The target is an anti-sigma factor antagonist from Mycobacteriaceae.

Target sequence: MVFGLQRKPDGGERAGRLRAVVEQRGSACLVHAQGAVDAANLGVWHGLVAGAAAGTTAPGPLIVDAGGLEFMGVGAFAVLLEESARCRARGITLHLVSSQPVVARVVAATGLERDLAFSPTVDEALAAAPLRADIDHHG

Starting binder sequence: SPEGGPLTELEQIFPYLAELFHNELQELLDKAIAEGDKEDEKKYSEKLERLERVAEKYWKLMVEARIKGDDEKNEELAKEFFRAILKIHKD

This is the structural model for those sequences.
């Protein structure tokens, strides 16, 4: 099977370029990532996700919107899994968002959805996360 | 498909994950060679060899499980493969 993810263009642009915009909505923290996450910028990815997690107040959620990413490597998923576990220990759900079919297939095929919340859109992630947090509130 | 029925979703995504990680390791190896970093060159070359062995092993086992109709084993093997490549990545 040919690798379905697009490789970053290397003609005149820096490989592994990664940008993010961080947005707060109440207790929710949204990270809107653009570009690509590969081995060359994995440390930047880790810092973005961990930094956003540190700035998120329970019950969160922390929403990592990867819909603007052209490419996510295995390391990118590994970072999300580690940070998801750390967030969960703090009462925060880390939620991955991507409308890219290949991301959904990877999450489903690997069983990642048990360790990493996933939705195709930010709106669906927001709707799901607040309902779960409110249930734990006991009111 | 010819090997005991259609490929499972896990078997369809398996070569994709293997190729994804292979390409990541190859990029790191290429960079190490270009920079003359012999320690990283050895590290990523060894990870590539390990990935090839692990991918061949798990693919064979998954196909055998599907042919025998053992869907539960097929699923467990795919998840074991994913955990194995995460371990290669981390090491």
């Amino acid at each position: 099977m040919v690798f379905g993810l697009q490789r970053k263009p290397d003609g005149g642009e820096r490989a592994g370029r990664l940008r993010a915009v961080v947005e707060q909505r109440g207790s929710a923290c949204l990270v809107h990532a653009q570009g690509a996450v590969d081995a060359a910028n994995l440390g930047v990815w880790h810092g973005l996700v961990a930094g956003a997690a540190a700035g998120t107040t329970a019950p969160g959620p922390l929403i990592v919107d990867a819909g603007g990413l052209e490419f996510m490597g295995v390391g990118a998923f590994a970072v999300l899994l580690e940070e998801s576990a750390r967030c969960r220990a703090r009462g925060i759900t880390l939620h991955l968002v991507s409308s890219q079919p290949v991301v959904a297939r990877v999450v489903a095929a690997t069983g990642l959805e048990r360790d990493l919340a996933f939705s195709p859109t930010v709106d669906e992630a927001l709707a799901a996360a607040p309902l779960r947090a409110d249930i734990d509130h006991h009111g | 498909s010819p090997e005991g029925g259609p490929l499972t979703e896990l078997e369809q995504i398996f070569p994709y994950l293997a190729e994804l990680f292979h390409n990541e390791l190859q990029e790191l190896l290429d960079k190490a060679i270009a920079e003359g970093d012999k320690e990283d060159e050895k590290k990523y070359s060894e990870k590539l060899e390990r990935l090839e062995r692990v991918a061949e092993k798990y693919w064979k086992l998954m196909v055998e499980a599907r042919i025998k109709g053992d869907d539960e084993k097929n699923e467990e093997l795919a998840k074991e493969f994913f955990r194995a490549i995460l371990k290669i990545h981390k090491d």

All structures and binding effects here are computed predictions, and none is an experimental measurement.

How does predicted binding shift, if at all, when the binder carries E9Q+E24N+F82L?

Prediction: It shifts sharply downward, and the complex cannot be modelled with confidence. In the starting binder, Glu9 forms a salt bridge with the target's Arg105, Glu24 hydrogen-bonds to the backbone of target Val74, and Phe82 rests against target Thr110 and Leu112. This candidate removes both charges and shrinks the hydrophobic side chain, so any of the mutations could be responsible.

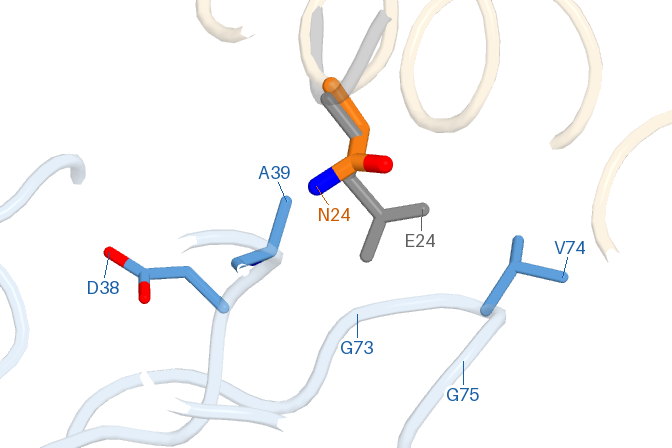
E24N laid onto the earlier pose near target Gly73, Val74 and Gly75, with the old side chain gray, the new one orange and target residues blue. These views use one predicted model apiece and draw its polar contacts as dashes; only those that persist from model to model count as bonds in the text.

Is Y16E expected to enhance or reduce affinity?

Prediction: It is expected to reduce it greatly, leaving no reliable pose. The binder's Tyr16, on its first helix, lies against the target's Met1, Phe3, Val102 and Val106. Glutamate probably fails here because it replaces a broad ring with a charge that these nonpolar neighbors cannot satisfy.

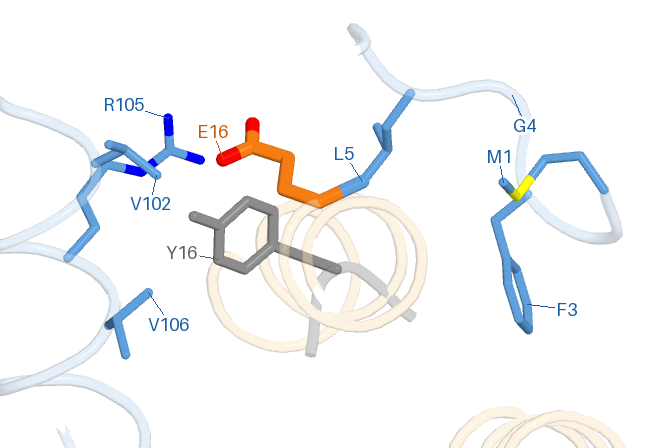
Y16E beside target Met1, Phe3, Val102 and Val106.

What is the expected affinity change for L10M+P15A+E24K?

Prediction: A large decrease, with no dependable pose. Binder Leu10 originally touches the target's Ala109, while Pro15 has no stable partner. E24K is a plausible culprit, since lysine cannot accept a hydrogen bond from a backbone NH as glutamate can, but its effect is not isolated.

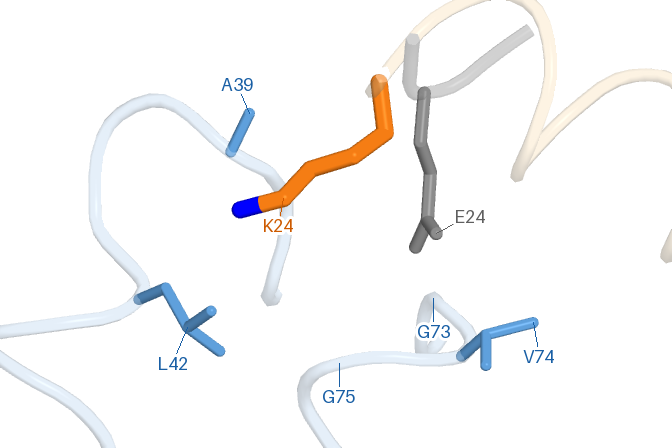
E24K near target Ala39, Gly73, Val74 and Gly75.

Which way does predicted binding move with L17Y+E24D+E27K?

Prediction: It moves downward, and the pose is uncertain. The candidate puts a larger, more polar group where binder Leu17 meets target Val106, shortens the acid at position 24, and reverses the charge of Glu27, which grazes target Asp38. Any attraction between the new lysine and Asp38 appears insufficient to offset the rest.

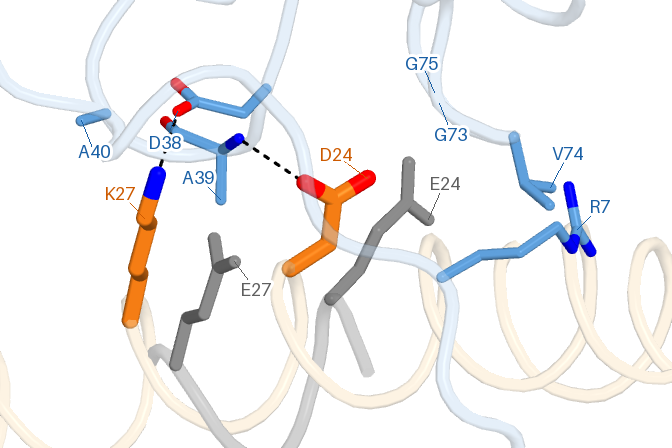
E24D and E27K near target Asp38, Ala39, Val74 and Gly75.

Should we expect E27Q to strengthen or weaken binding?

Prediction: It is expected to strengthen it. Binder Glu27 only brushes the target's Asp38, and Gln27 makes similarly light contact with Asp38, Ala39 and Ala40. The likely benefit is electrostatic: glutamine keeps the same reach without placing one negative charge beside another. This becomes the best design so far.

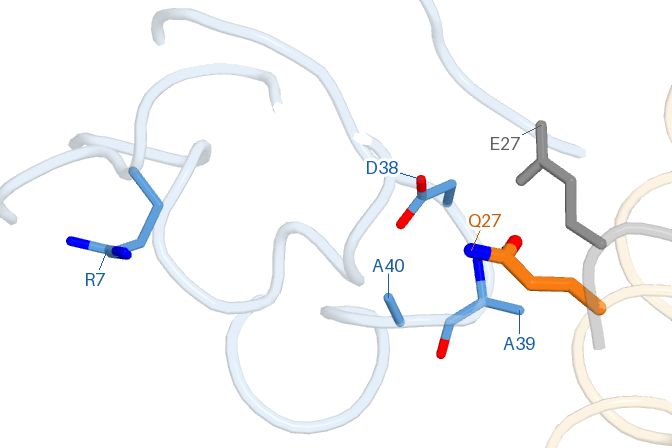
E27Q beside target Asp38, Ala39 and Ala40.

What change in affinity is expected from adding Q12K+P15F+L28F?

Prediction: A large increase. The local contacts hardly explain it. Binder Lys12 gives up the hydrogen bond Gln12 made to target Arg105, Phe15 just reaches target Val2, and Phe28 sits against target Ala39 as Leu28 did.

The whole pose shifts, however. Binder Gln27 now nestles against target Asp38, while Leu20 leaves target Phe71 and Lys79 comes near the similarly charged target Arg114. Replacing a helix proline or enlarging residue 28 may help the binder settle, but the credit belongs to the set. All three mutations join E27Q in the best design so far.

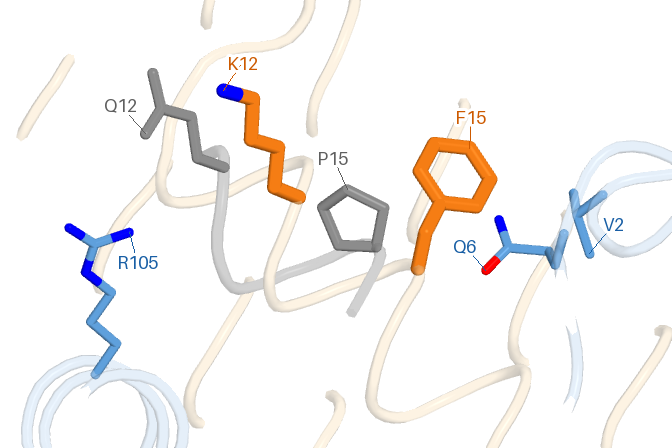
P15F and Q12K with target Val2, Gln6 and Arg105.

How does predicted binding respond to E9K+F15S+N23W?

Prediction: It drops steeply. Binder Lys9 loses the salt bridge to target Arg105, and Ser15 loses the light touch on target Val2. Trp23 lies against the target's Pro9, Asp38 and Phe71, where Asn23 only skimmed Lys8 and Pro9, but binder Gln27 loses its hold on target Asp38 and Ala39. The tryptophan's added contact evidently does not compensate for the other changes.

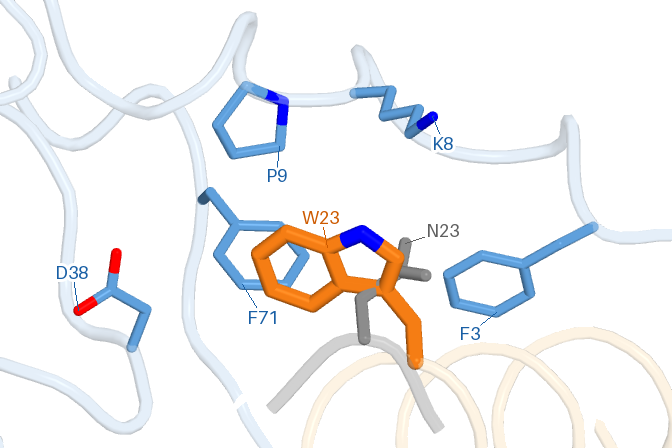
N23W among target Lys8, Pro9, Asp38 and Phe71.

Is F21L expected to raise or lower affinity?

Prediction: Neither, to any real extent. Leucine covers the target's Val74 as phenylalanine did, and the neighboring binder Leu20 picks up contact with target Phe71 and Val74. A nonaromatic hydrophobic side chain seems sufficient here. The best design so far keeps Phe21.

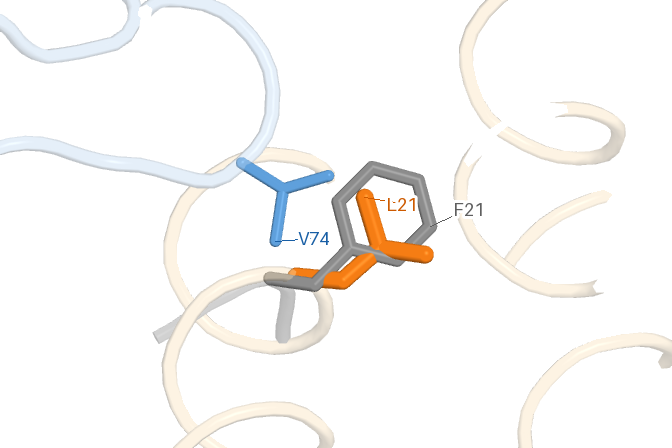
F21L next to target Val74.

What should I13L+E24R+Q27F do to predicted affinity?

Prediction: Cause a large decrease, with no trustworthy pose. In the best design so far, Ile13 fits against the target's Arg105, Val106 and Ala109. Glu24 hydrogen-bonds to the backbone of target Val74 and Gly75, and Gln27 to target Asp38 and the backbone of Ala39. Arginine and phenylalanine are poor substitutes in those polar roles, though the altered branching at position 13 could also matter.

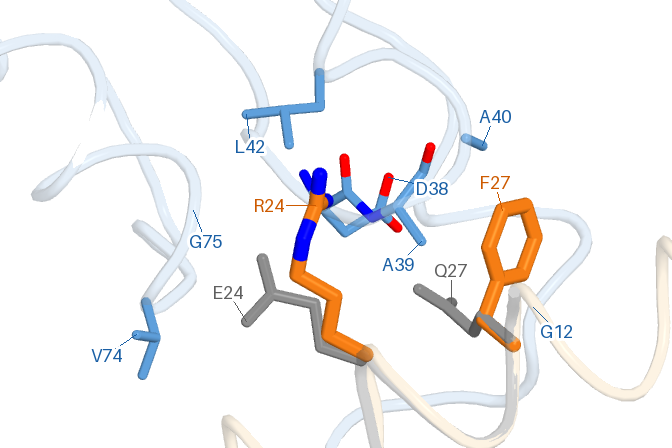
E24R and Q27F laid onto the earlier pose near target Asp38, Ala39, Val74 and Gly75.

Does predicted binding shift with E75A?

Prediction: It stays about the same. Position 75, on the binder's third helix, only grazes the target's Ala109 with either side chain, so the acid seems to contribute little. Binder Gln27 also loses its contacts with target Asp38, which suggests they are dispensable. The mutation is not carried forward.

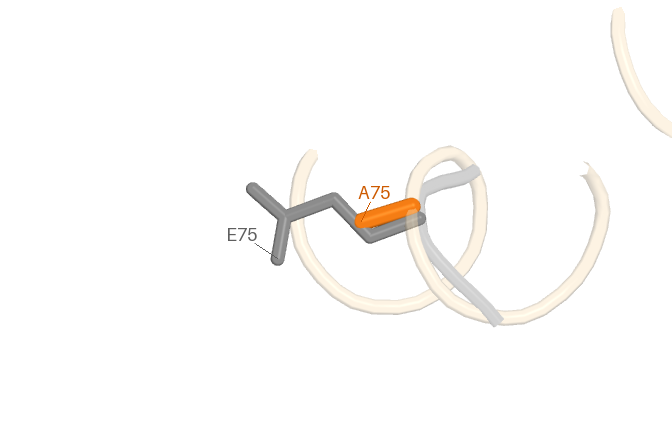
E75A, with no target residue close enough to be drawn.

Is F15L+E24D+L51I expected to help or hurt affinity?

Prediction: It is expected to hurt it badly. Binder Leu15 brushes target Phe3 instead of Val2, and position 51 has no lasting target contact before or after. Asp24 keeps the backbone hydrogen bonds to target Val74 and Gly75 but lacks Glu24's packing against Ala39 and Gly73. Binder His89 also leaves target Gly75. A shorter acid may make the same bonds at the expense of the surrounding fit, though the other mutations could contribute.

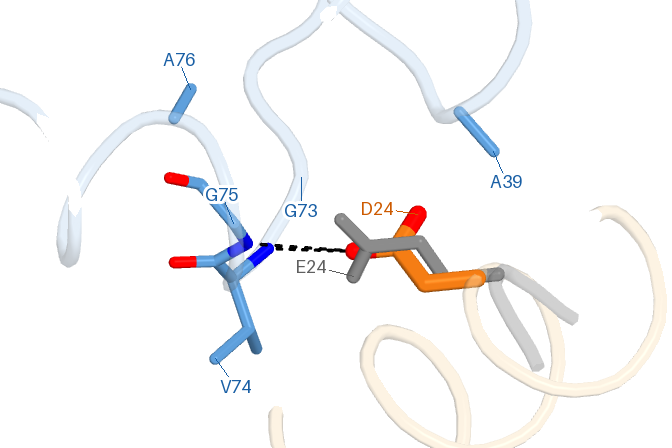
E24D near target Ala39, Gly73, Val74 and Gly75.

What is the expected affinity change for F15Q+F21L+F82Y?

Prediction: A large decrease. Binder Gln15 settles against target Leu5, Leu21 stays on target Val74, and Tyr82 keeps Phe82's partners, target Thr110 and Leu112. Elsewhere, binder Ile85 loses target Val74 and Gln27 loses target Asp38. Since F21L is tolerated alone, suspicion falls on the other mutations or the combination. One possibility is that tyrosine's hydroxyl fits poorly in a largely nonpolar site.

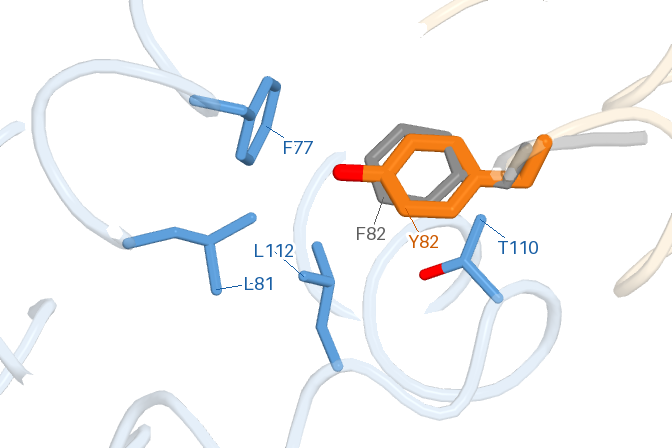
F82Y among target Phe77, Leu81, Thr110 and Leu112.

Where does predicted binding go with E24R+Q27V+A55M?

Prediction: Far down, and the binder can no longer be placed with confidence. Arginine again replaces the acid that meets the target backbone at Val74 and Gly75, and valine's side chain cannot make Gln27's hydrogen bonds. Methionine adds bulk where Ala55, on the binder's second helix, already touches target Phe3. Lost polar contacts and crowding are both plausible causes.

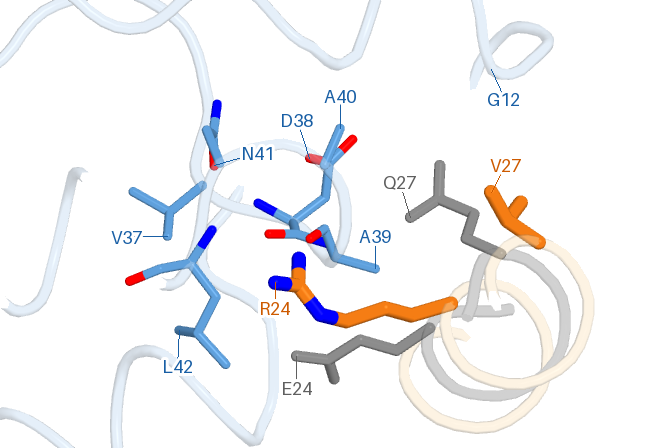
E24R and Q27V laid onto the earlier pose near target Asp38, Ala39 and Ala40.

Is F15L alone expected to enhance or reduce affinity?

Prediction: It is expected to do neither. Binder Phe15 makes only glancing contact with target Val2, and Leu15 has no consistent partner. Binder Glu52 gains contact with target Phe3, while Gln27 loses its hydrogen bond to target Asp38. The ring appears optional, which points to E24D, L51I or the combination as the trouble in F15L+E24D+L51I. Phe15 stays.

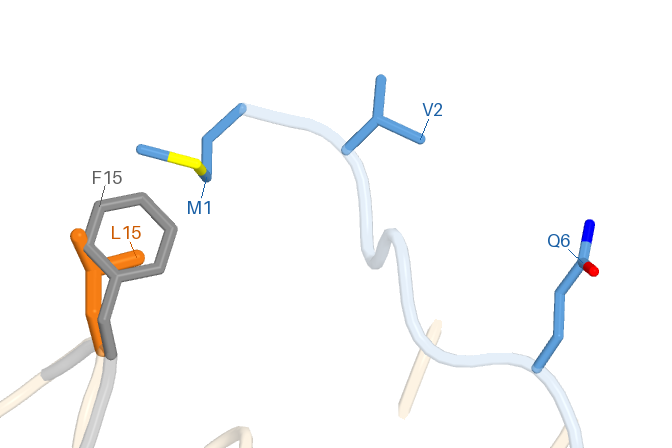
F15L near target Met1, Val2 and Gln6.

How much is affinity expected to change with L17F+E75D+A78V?

Prediction: It falls by a large margin. Binder Leu17 contacts target Val106, whereas Phe17 also reaches Val74, Phe77 and Thr110. Binder positions 75 and 78 still only skim target Ala109. Meanwhile, binder Ile13 loses target Arg105, and Tyr16 loses target Val102 and Val106. The larger ring may wedge its neighbors away from the target, although it is not tested alone.

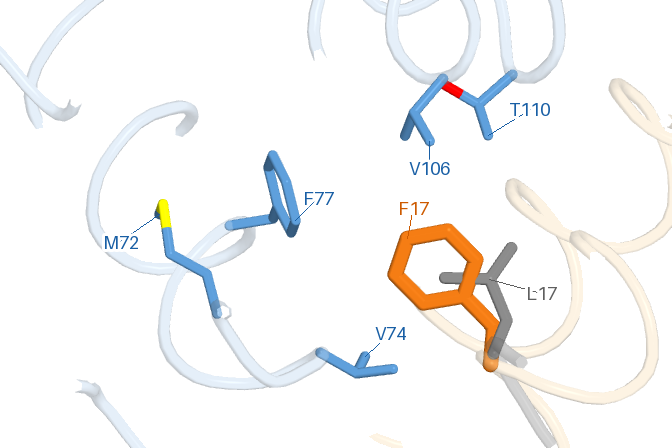
L17F among target Val74, Phe77, Val106 and Thr110.

What shift in predicted binding, if any, comes with H22R?

Prediction: None to speak of. Binder His22 has no regular contact with the target, and the longer arginine only just reaches target Leu5. The position seems too peripheral for this swap to matter, and the best design so far is unchanged.

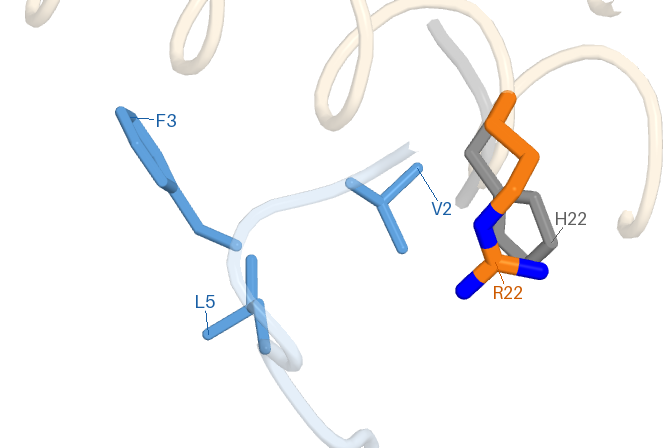
H22R near target Val2, Phe3 and Leu5.

Is I13K+E19Y+N23E expected to improve or reduce affinity?

Prediction: It is expected to reduce it severely, with no convincing pose. Binder Glu19 and Asn23 make only faint contact with the target's stretch from Gln6 to Pro9. Ile13 is more closely engaged, and lysine there would bring a positive charge against target Arg105 and the nonpolar Val106 and Ala109. That makes I13K the likeliest cause, though an unconfirmed one.

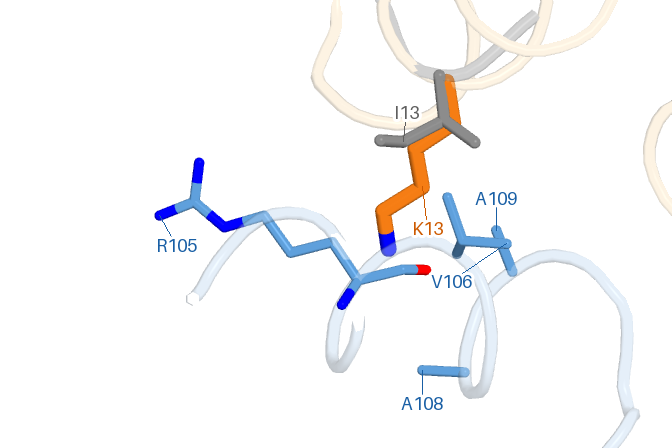
I13K laid onto the earlier pose beside target Arg105, Val106 and Ala109.

What affinity change is expected for F15P+F21L+F28L?

Prediction: A large decrease. Binder Pro15 brushes target Phe3 rather than Val2, while Leu21 and Leu28 keep their respective target partners, Val74 and Ala39. Binder Ile13 loses target Ala109, and Gln27 no longer nestles against target Asp38. Because F21L alone is neutral, the result suggests that restoring the starting Pro15, Leu28 or both undoes the earlier gain, even with Lys12 retained.

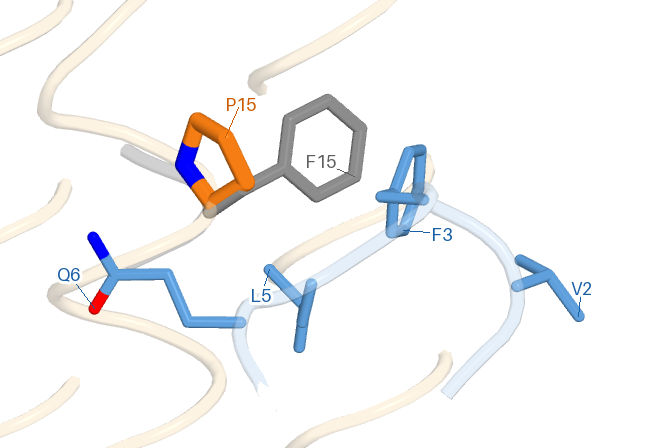
F15P near target Val2, Phe3, Leu5 and Gln6.

The best design overall carries Q12K+P15F+E27Q+L28F. It is predicted to bind far better than the starting design, and its interface is modelled with confidence.

Final binder sequence: SPEGGPLTELEKIFFYLAELFHNELQQFLDKAIAEGDKEDEKKYSEKLERLERVAEKYWKLMVEARIKGDDEKNEELAKEFFRAILKIHKD

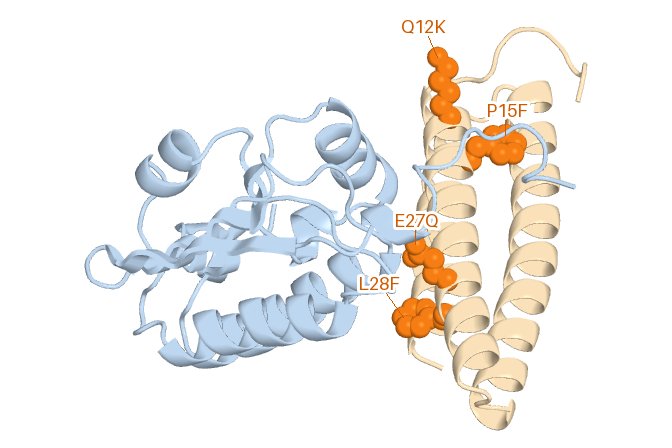
The final complex, with the target pale blue, the binder pale orange and the side chains that differ from the start shown as orange spheres.

For this target, the predictions favor a hydrophobic binding face built mainly from the binder's first and third helices. Leu10, Ile13, Tyr16 and Leu17 cover the target's Val102, Val106 and Ala109. Phe21 and Ile85 meet target Val74, Phe82 meets Thr110 and Leu112, and Leu86 meets Ala78 and Leu81. Tyr16 has the most direct support, since glutamate there is enough to lose the modelled pose. Position 21 takes either phenylalanine or leucine.

Around that face, the predictions favor keeping binder Glu9 opposite target Arg105 and Glu24 against the backbone of target Val74 and Gly75. Every candidate that replaces either one fares worse, though always with other mutations present. Near target Asp38, binder position 27 does better with neutral glutamine than with glutamate. Lys12, Phe15 and Phe28 are best kept together, with leucine an acceptable alternative at 15, while positions 22 and 75 tolerate the single swaps tried.

The predictions argue against charges in the hydrophobic face and, more tentatively, against proline at 15 and larger side chains at 17 and 82. They also give no reason to chase extra contacts for their own sake: candidates with Phe17 or Trp23 touch more of the target at those positions, yet are predicted to bind much more weakly.